Biochemist: What surface does this nanobody cover on its target, an AbiV family abortive infection protein from Alphaproteobacteria? Here are the sequences, each numbered sequentially.

Target: MADNWIQTDETEDVAGSIRQVIRLAQFVEKDPQAWKWVVIALHSALQGACVCHLTTTAAPVGAVTERNAGEWLAYFEDQRTNPNAIPPKTHLMGLPDLLKAVRKPYSAGDRSNAAGVAISESELNWLRGFHKNIRNQFVHFEPMGWSIEVSGIPEIAKLIARVIGEILRIGWAFRHQDSLQRKEMQRSLQALALIEWPT

Starting nanobody: QVQLQESGGGLVQPGGSLRLSCAASGSTYDSVTMGWYRQTPGNQRELVATITSDGITYYADSLKGRFTISRENAENTVYLQMNSLKPEDTAIYYCKYKALREGYETIDYWGQGTQVTVSS

Computed backbone of the complex, before any changes:
């Protein structure tokens, strides 16, 4: 067996993505191509936090496509009488739909949040544009030259820090972190908001 | 309110050194990034160096290891050691104090600026 395995989970994935944005911000002046990885890491952090917020104890039902939610519900019904029931594959929603979902009252997996995650309509549109017009540009490879304006990314990073910070404050998404891990997550979000981006 | 008091600027010959300092006072914050910007006439302020509360530093590429930012422990004071100064380093140097407020909003405080002149 290889000795190069790491242990990870959904909360460590989010925390690691935030740390990568902070690390990568130091390189965008020297290497403008690092902006790709800033964008990917920001997007991954926000997407993962939304999924963690929406996921219930038993299943990811709040974070999956409508069809996949139906498949999960059918599985749970089958499981009541069939000890050999097999869970379906997980098909998560894309970031725009995850953002709409976390905005709803009682959206946390334990339904603990009477108010949804505070994202205004203009902020939602801005994050949808970030997903569609910036992040997707980097992940949908095309063998041609193109350019992307990065001047808005610093403010998007602050918005993402606030949204993840609200998710953290609600308390369901990262409930398995101990007090030290939660403190470190909070400090990373603060550092993300305080980045001085090169111009 | 935060007040920033800058010192250490002046006239220096090419190849010389200066040490700028900036002390923050007043109502201070727990989560802060401090740094230095510089500005020549007709241009926007450009970032020179920053340091976080945890001591993580960043330097603009154009400085290539000639400048060092440091922070005095338990104080809201930062220093910029500038070595091997060149005429193109001539500028007004501004201290910046960026603080985190409620809701992940930030607020910026700026010093009055200190003139650095590298004569040739």
């Amino acid at each position: 067996m290889a000795d190069n395995w790491i242990q990870t989970d959904e909360t460590e994935d989010v925390a690691g993505s935030i740390r990568q944005v902070i690390r990568l911000a130091q390189f965008v002046e020297k290497d403008p191509q690092a902006w790709k990885w800033v964008v990917i890491a920001l997007h991954s952090a926000l997407q993962g936090a939304c999924v963690c917020h929406l996921t219930t104890t038993a299943a990811p039902v709040g974070a999956v496509t409508e069809r996949n939610a139906g498949e999960w519900l059918a599985y749970f019904e089958d499981q009541r009488t069939n000890p050999n029931a097999i869970p379906p594959k997980t098909h998560l929603m894309g970031l725009p739909d995850l953002l709409k979902a976390v905005r709803k009252p009682y959206s946390a997996g334990d339904r603990s949040n009477a108010a949804g995650v505070a994202i205004s309509e203009s902020e939602l549109n801005w994050l949808r544009g970030f997903h569609k017009n910036i992040r997707n540009q980097f992940v949908h490879f095309e063998p041609m030259g193109w350019s992307i304006e990065v001047s808005g990314i610093p403010e998007i990073a602050k918005l993402i820090a606030r949204v993840i910070g609200e998710i953290l404050r609600i308390g369901w998404a990262f409930r398995h972190q101990d007090s030290l891990q939660r403190k470190e997550m909070q400090r990373s979000l603060q550092a993300l908001a305080l980045i001085e981006w090169p111009t | 309110q935060v007040q920033l008091q800058e010192s250490g600027g002046g006239l220096v010959q090419p190849g010389g050194s200066l040490r700028l300092s900036c002390a923050a006072s007043g109502s201070t914050y727990d989560s802060v990034t401090m740094g230095w910007y510089r500005q020549t006439p007709g241009n926007q302020r450009e970032l020179v160096a920053t340091i976080t509360s945890d001591g993580i530093t960043y330097y603009a590429d154009s400085l290539k290891g000639r400048f060092t930012i440091s922070r005095e422990n338990a104080e809201n004071t930062v220093y910029l050691q500038m070595n091997s100064l060149k005429p193109e380093d001539t500028a007004i140097y501004y201290c910046k104090y960026k603080a985190l407020r409620e809701g992940y909003e930030t607020i910026d405080y700026w010093g009055q600026g200190t003139q650095v002149t590298v004569s040739s």

Structural biologist: It covers helical stretches around target Gln26, Arg162 and Gln190, plus the loop bearing Glu196. Structures and binding effects alike are predictions, not measurements, and may be mistaken. Each trial is compared with the baseline, the best design so far.

Biochemist: What's the binding verdict on the nanobody mutations p.Tyr58Met and p.Tyr104Trp together?

Structural biologist: Favorable: stronger predicted binding, so both enter the baseline. In CDR2, Met58 gives up tyrosine's hydrogen bond to target Glu29, stays against Gln26 and reaches Ala25 and Glu196. In CDR3, Trp104 lies where tyrosine did, against target Ala161, Arg162, Gly165, Leu189, Gln190 and Ala193. Its larger ring may cover that patch better, but this trial cannot divide the credit.

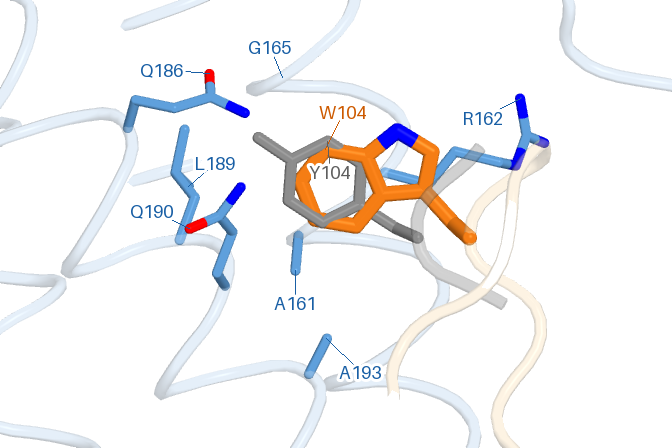
The p.Tyr104Trp site near target Ala161, Arg162, Leu189 and Ala193, with the old side chain gray, the new one orange and target residues blue. Each close-up shows one of several predicted models, with close polar atoms joined by dashes; the text follows the consensus of the predictions, so the two can differ.

Biochemist: Is p.Thr52Ile an improvement over the baseline?

Structural biologist: Yes, a predicted improvement, and it carries forward. In CDR2, Thr52 only grazes target Ala191, whereas isoleucine nestles against Ala191 and Ile195, probably burying more nonpolar surface. Binder Thr33 also gains a hydrogen bond to the backbone of target Leu194.

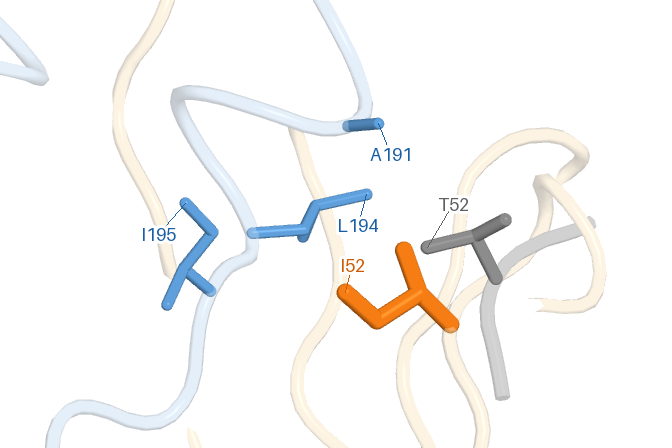
The p.Thr52Ile site beside target Ala191, Leu194 and Ile195.

Biochemist: Evaluate the effect of p.Lys96Tyr on affinity.

Structural biologist: No discernible effect on predicted affinity, so the baseline stands. CDR3's Lys96 forms a salt bridge with target Glu196; tyrosine substitutes a hydrogen bond and keeps the packing. A neutral donor apparently suffices here, with binder Lys98 still supplying a salt bridge.

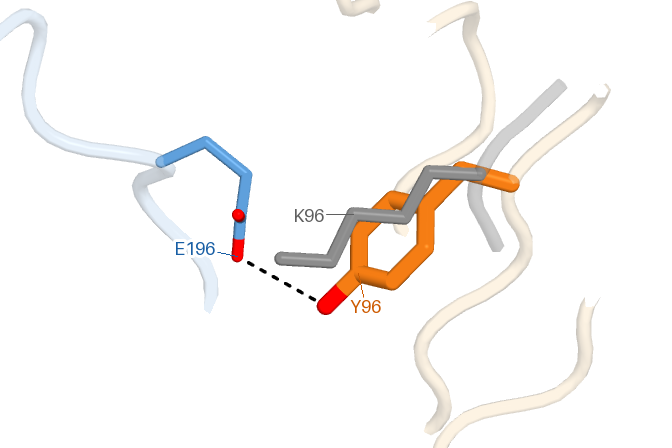
The p.Lys96Tyr site with target Glu196.

Biochemist: What's your best estimate for p.Val32Ala with p.Asp54Gly?

Structural biologist: They weaken binding, by this estimate. Position 32 in CDR1 merely brushes target Leu194 either way, and Gly54 in CDR2 loses aspartate's faint contact with target Arg187 and Ala191. Binder Ser31 also loses its hydrogen bond to target Gln190. Smaller residues may loosen the loops, though neither mutation can be singled out.

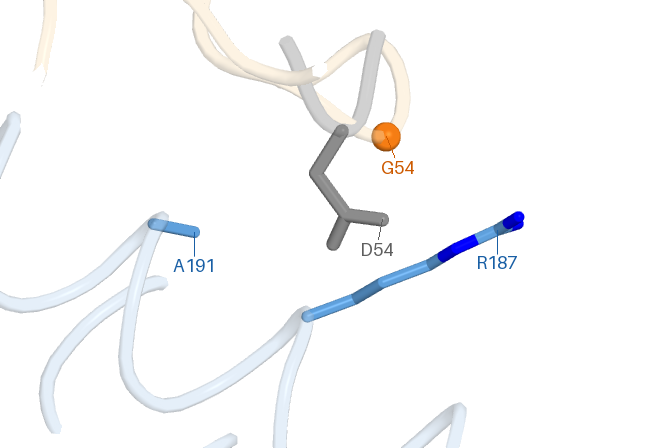
The p.Asp54Gly site near target Arg187 and Ala191.

Biochemist: Could p.Thr33Ile with p.Lys98Leu give a tighter hold?

Structural biologist: No, a far looser predicted hold, with no reliable binding arrangement. In the baseline, CDR1's Thr33 hydrogen-bonds to the target's Leu194 backbone, while CDR3's Lys98 lies against Leu194 and pairs with Glu196. Hydrocarbon side chains can make neither polar interaction, which plausibly explains the drop.

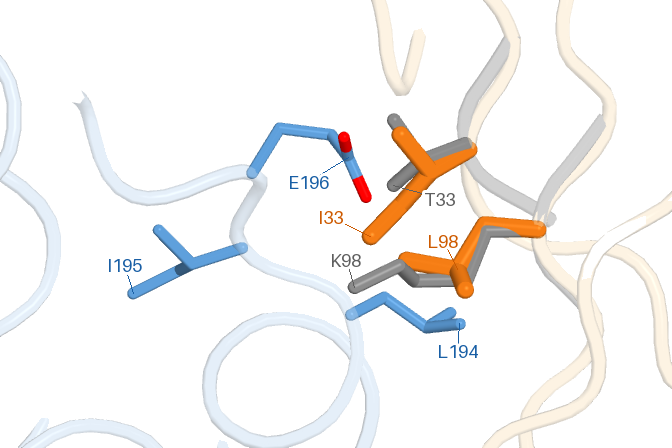
The p.Lys98Leu and p.Thr33Ile variant laid onto the earlier design's pose, beside target Leu194, Ile195 and Glu196.

Biochemist: Gain, loss or no change from p.Leu100Ile?

Structural biologist: A predicted loss. This CDR3 position keeps its contacts with target Gln190 and Leu194 and adds Ala193, while binder Lys98 stops packing against target Glu196. Branching nearer the backbone may disturb the loop, but the contacts offer no clear explanation.

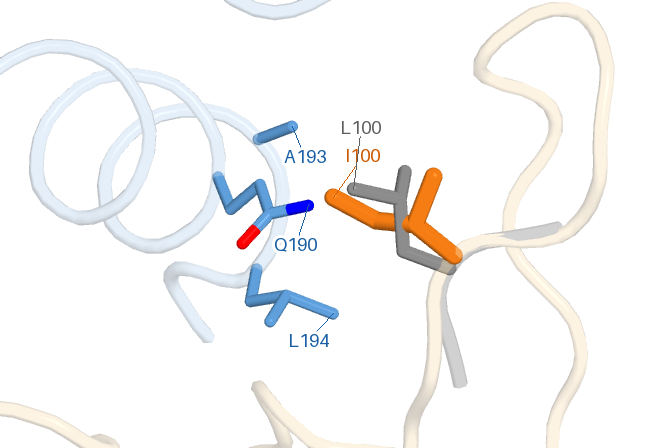
The p.Leu100Ile site with target Gln190, Ala193 and Leu194.

Biochemist: What's the verdict on p.Lys98Asn, p.Leu100Val and p.Thr106Trp combined?

Structural biologist: Unfavorable: much weaker predicted binding, and no trustworthy placement on the target. Asparagine lacks Lys98's charge for target Glu196, valine has less reach toward Gln190 and Leu194, and tryptophan removes the hydroxyl that bonds to target Lys158. Any of these CDR3 changes could contribute.

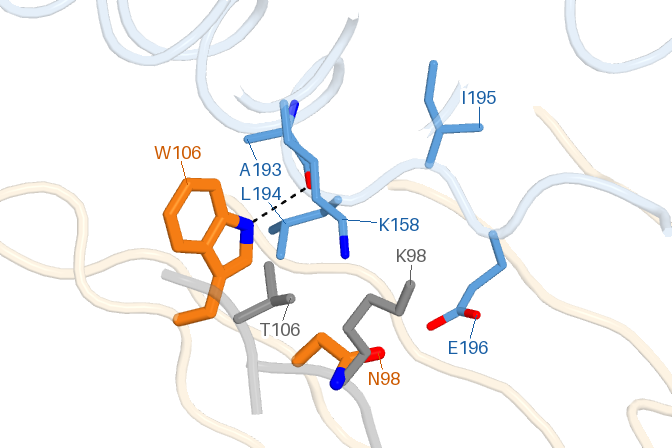
The p.Thr106Trp and p.Lys98Asn sites with target Lys158, Leu194 and Glu196.

Biochemist: Does p.Thr106Ser improve on the baseline?

Structural biologist: No, it's a predicted step backward. Thr106 both rests against target Lys158 and hydrogen-bonds to it; serine hardly reaches it, despite keeping a hydroxyl. Threonine's methyl may help orient that group. Farther away, binder Ile52 and Ile56 lose their packing against target Ile195 and Ile22, respectively.

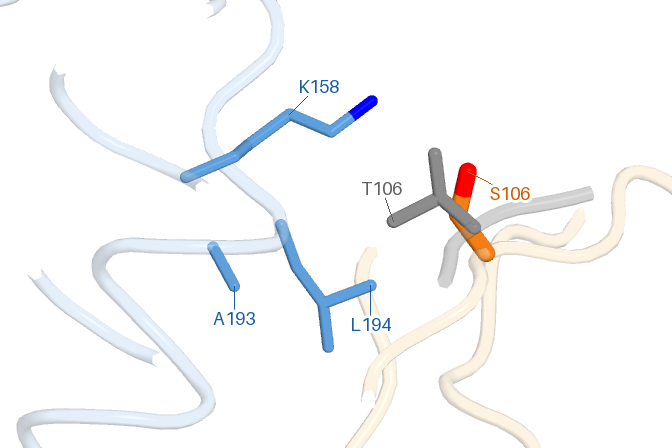
The p.Thr106Ser site near target Lys158, Ala193 and Leu194.

Biochemist: How does p.Ile52Trp affect affinity?

Structural biologist: Predicted affinity decreases. Tryptophan keeps target Ala191 but loses Ile195, and binder Ile56 comes away from target Ile22. The broad, rigid ring seems to fit this spot less well than a compact aliphatic chain.

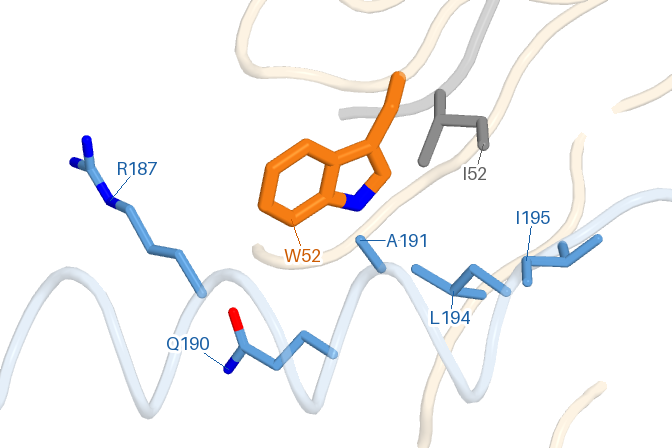
The p.Ile52Trp site near target Ala191, Leu194 and Ile195.

Biochemist: Would you estimate that p.Thr33Lys, p.Thr50Phe and p.Gly103Ile strengthen, weaken or preserve binding?

Structural biologist: They weaken it greatly, by this estimate, leaving the binder's position uncertain. Lysine removes the short hydroxyl-bearing side chain at target Leu194. Phenylalanine adds bulk where CDR2's Thr50 meets target Glu196, and isoleucine does so where CDR3's Gly103 skims target Arg162. Crowding is plausible, but the effects are inseparable.

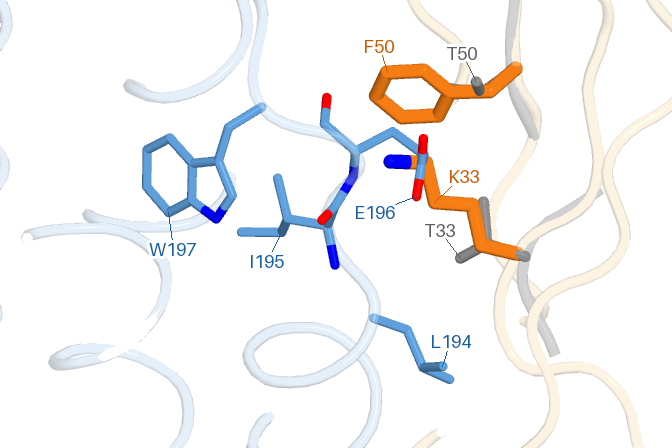
The p.Thr33Lys and p.Thr50Phe variant laid onto the earlier design's pose, beside target Leu194, Ile195, Glu196 and Trp197.

Biochemist: Could p.Thr33Lys with p.Ile56Leu tighten the hold?

Structural biologist: No, the modelled hold is far looser, again without a dependable arrangement. Leucine reshapes the CDR2 side chain that rests on target Ile22, a modest change beside replacing Thr33 and its bond to the target backbone. Every variant lacking Thr33 has fared very poorly, which casts suspicion there, though each carries other mutations.

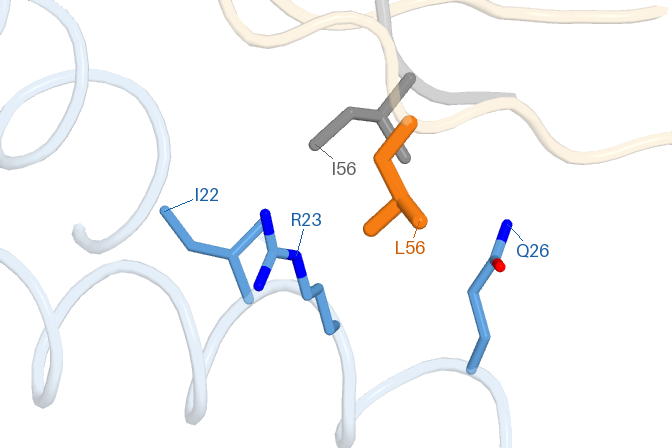
The p.Ile56Leu site near target Ile22, Arg23 and Gln26.

Biochemist: Gain, loss or no change from p.Thr106Trp alone?

Structural biologist: A loss, as computed. Tryptophan still lies against target Lys158 but trades that hydrogen bond for one to the Ala193 backbone. Binder Trp104 meanwhile loses target Gln190, so the rings may compete for room. The drop is smaller than in the earlier combination, suggesting that the changes at 98 or 100 added to that one.

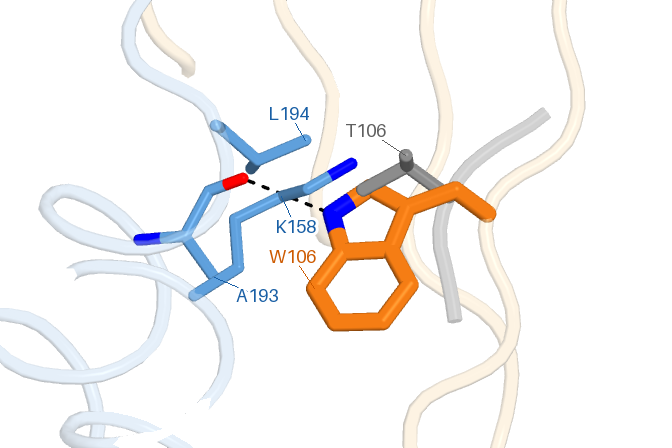
The p.Thr106Trp site with target Lys158, Ala193 and Leu194.

Biochemist: What's the verdict on p.Ile52Asp, p.Asp54Asn and p.Gly103Arg?

Structural biologist: Unfavorable: weaker predicted binding. Asp52 scarcely meets target Ala191 and loses Ile195. Asn54 settles against target Arg187, while Arg103, like glycine, only grazes target Arg162. Binder Thr33 loses its bond to the target backbone, and Ile56 its contact with target Ile22. Placing a charge at the nonpolar site of 52 is a likely cause, though it isn't isolated.

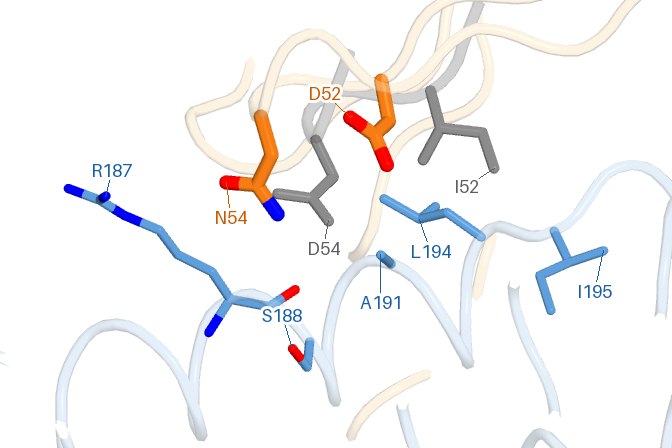
The p.Ile52Asp and p.Asp54Asn sites near target Arg187, Ala191 and Ile195.

Biochemist: Is p.Trp104Asp an improvement?

Structural biologist: No, it's a large predicted step backward, and no convincing complex emerges. Tryptophan spans the patch from target Ala161 and Gly165 to Leu189 and Ala193. Small, charged aspartate presumably leaves that largely nonpolar surface uncovered, and nearby target Arg162 doesn't appear to compensate.

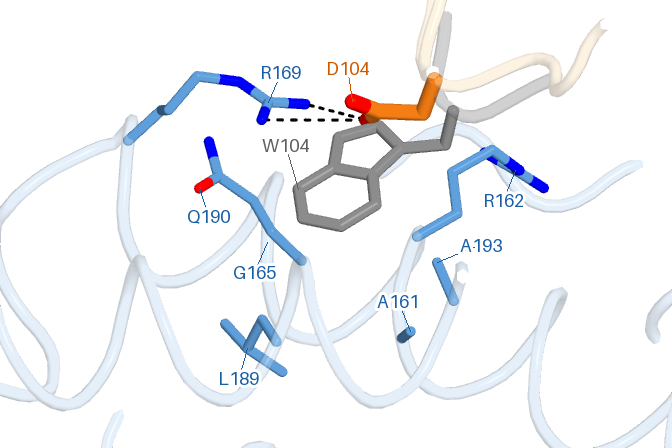
The p.Trp104Asp site among target Ala161, Arg162, Gly165, Leu189 and Ala193.

Biochemist: Evaluate p.Ser31Ala, p.Ser53Asn and p.Gly103Ser together.

Structural biologist: Predicted affinity increases, and all three join the baseline. Ala31 in CDR1 stays against target Gln190 without serine's hydrogen bond. CDR2's Ser53 has no steady contact, whereas Asn53 lightly touches target Arg187, Gln190, Ala191 and Leu194. Ser103 remains marginal at target Arg162, and binder Leu100 picks up target Ala193. These small shifts don't clearly explain the gain or identify its source.

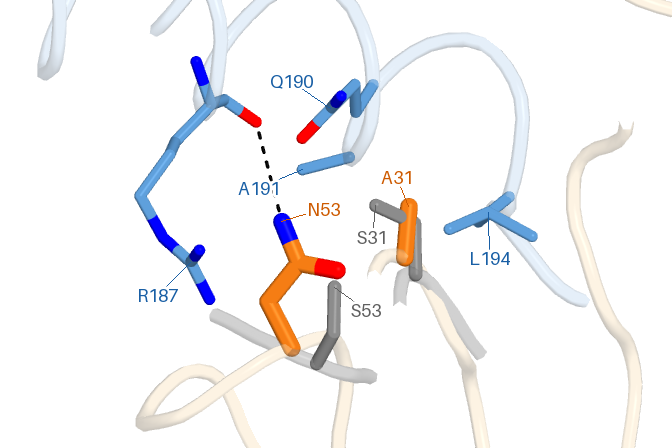
The p.Ser31Ala and p.Ser53Asn sites near target Arg187, Gln190, Ala191 and Leu194.

Biochemist: What's your estimate for p.Trp104Tyr?

Structural biologist: It weakens binding, by this estimate. Tyrosine covers most of the same patch but misses target Gln190, and binder Lys98 loses a hydrogen bond to the target's Ile195 backbone. This isolates tryptophan's advantage in the current baseline, probably a matter of its broader ring.

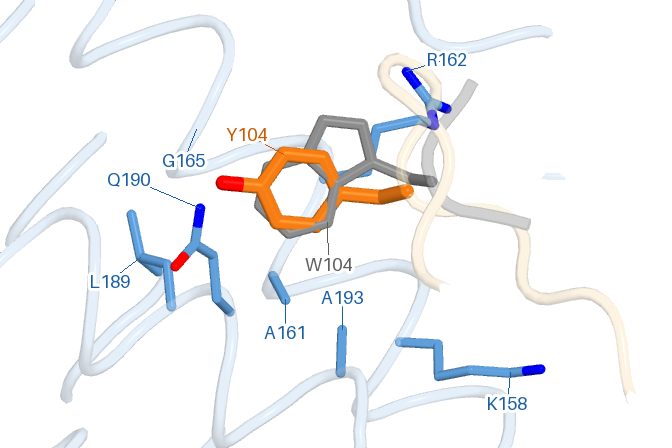
The p.Trp104Tyr site among target Ala161, Arg162, Leu189, Gln190 and Ala193.

Biochemist: Which design comes out best overall?

Structural biologist: The one carrying p.Ser31Ala, p.Thr52Ile, p.Ser53Asn, p.Tyr58Met, p.Gly103Ser and p.Tyr104Trp. It is predicted to bind far better than the start, with a confidently modelled interface.

Final nanobody: QVQLQESGGGLVQPGGSLRLSCAASGSTYDAVTMGWYRQTPGNQRELVATIINDGITMYADSLKGRFTISRENAENTVYLQMNSLKPEDTAIYYCKYKALRESWETIDYWGQGTQVTVSS

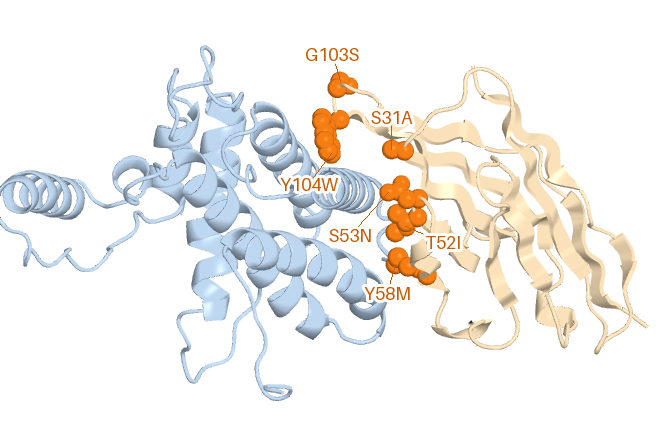
The whole final complex, with the target pale blue, the binder pale orange and side chains that differ from the start as orange spheres.

Biochemist: So what does this target want from a binder?

Structural biologist: The predictions favor a large aromatic at binder 104, tryptophan over tyrosine, across the patch around target Ala161 and Leu189. They favor compact, nonpolar isoleucine at 52 against target Ala191 and Ile195, leucine at 100 against Leu194, and threonine at 106 for Lys158.

Target Glu196 is met by hydrogen-bond donors: binder Tyr37, Lys98 and Lys96, where tyrosine does about as well. Thr33, bonded to the target's Leu194 backbone, and Lys98 look worth keeping, although both are only changed in combinations. Likewise, Ala31, Asn53, Met58 and Ser103 have support only as parts of groups.

The predictions argue against aspartate at 104 and probably at 52, tryptophan at 52 or 106, and even the seemingly conservative isoleucine at 100 or serine at 106.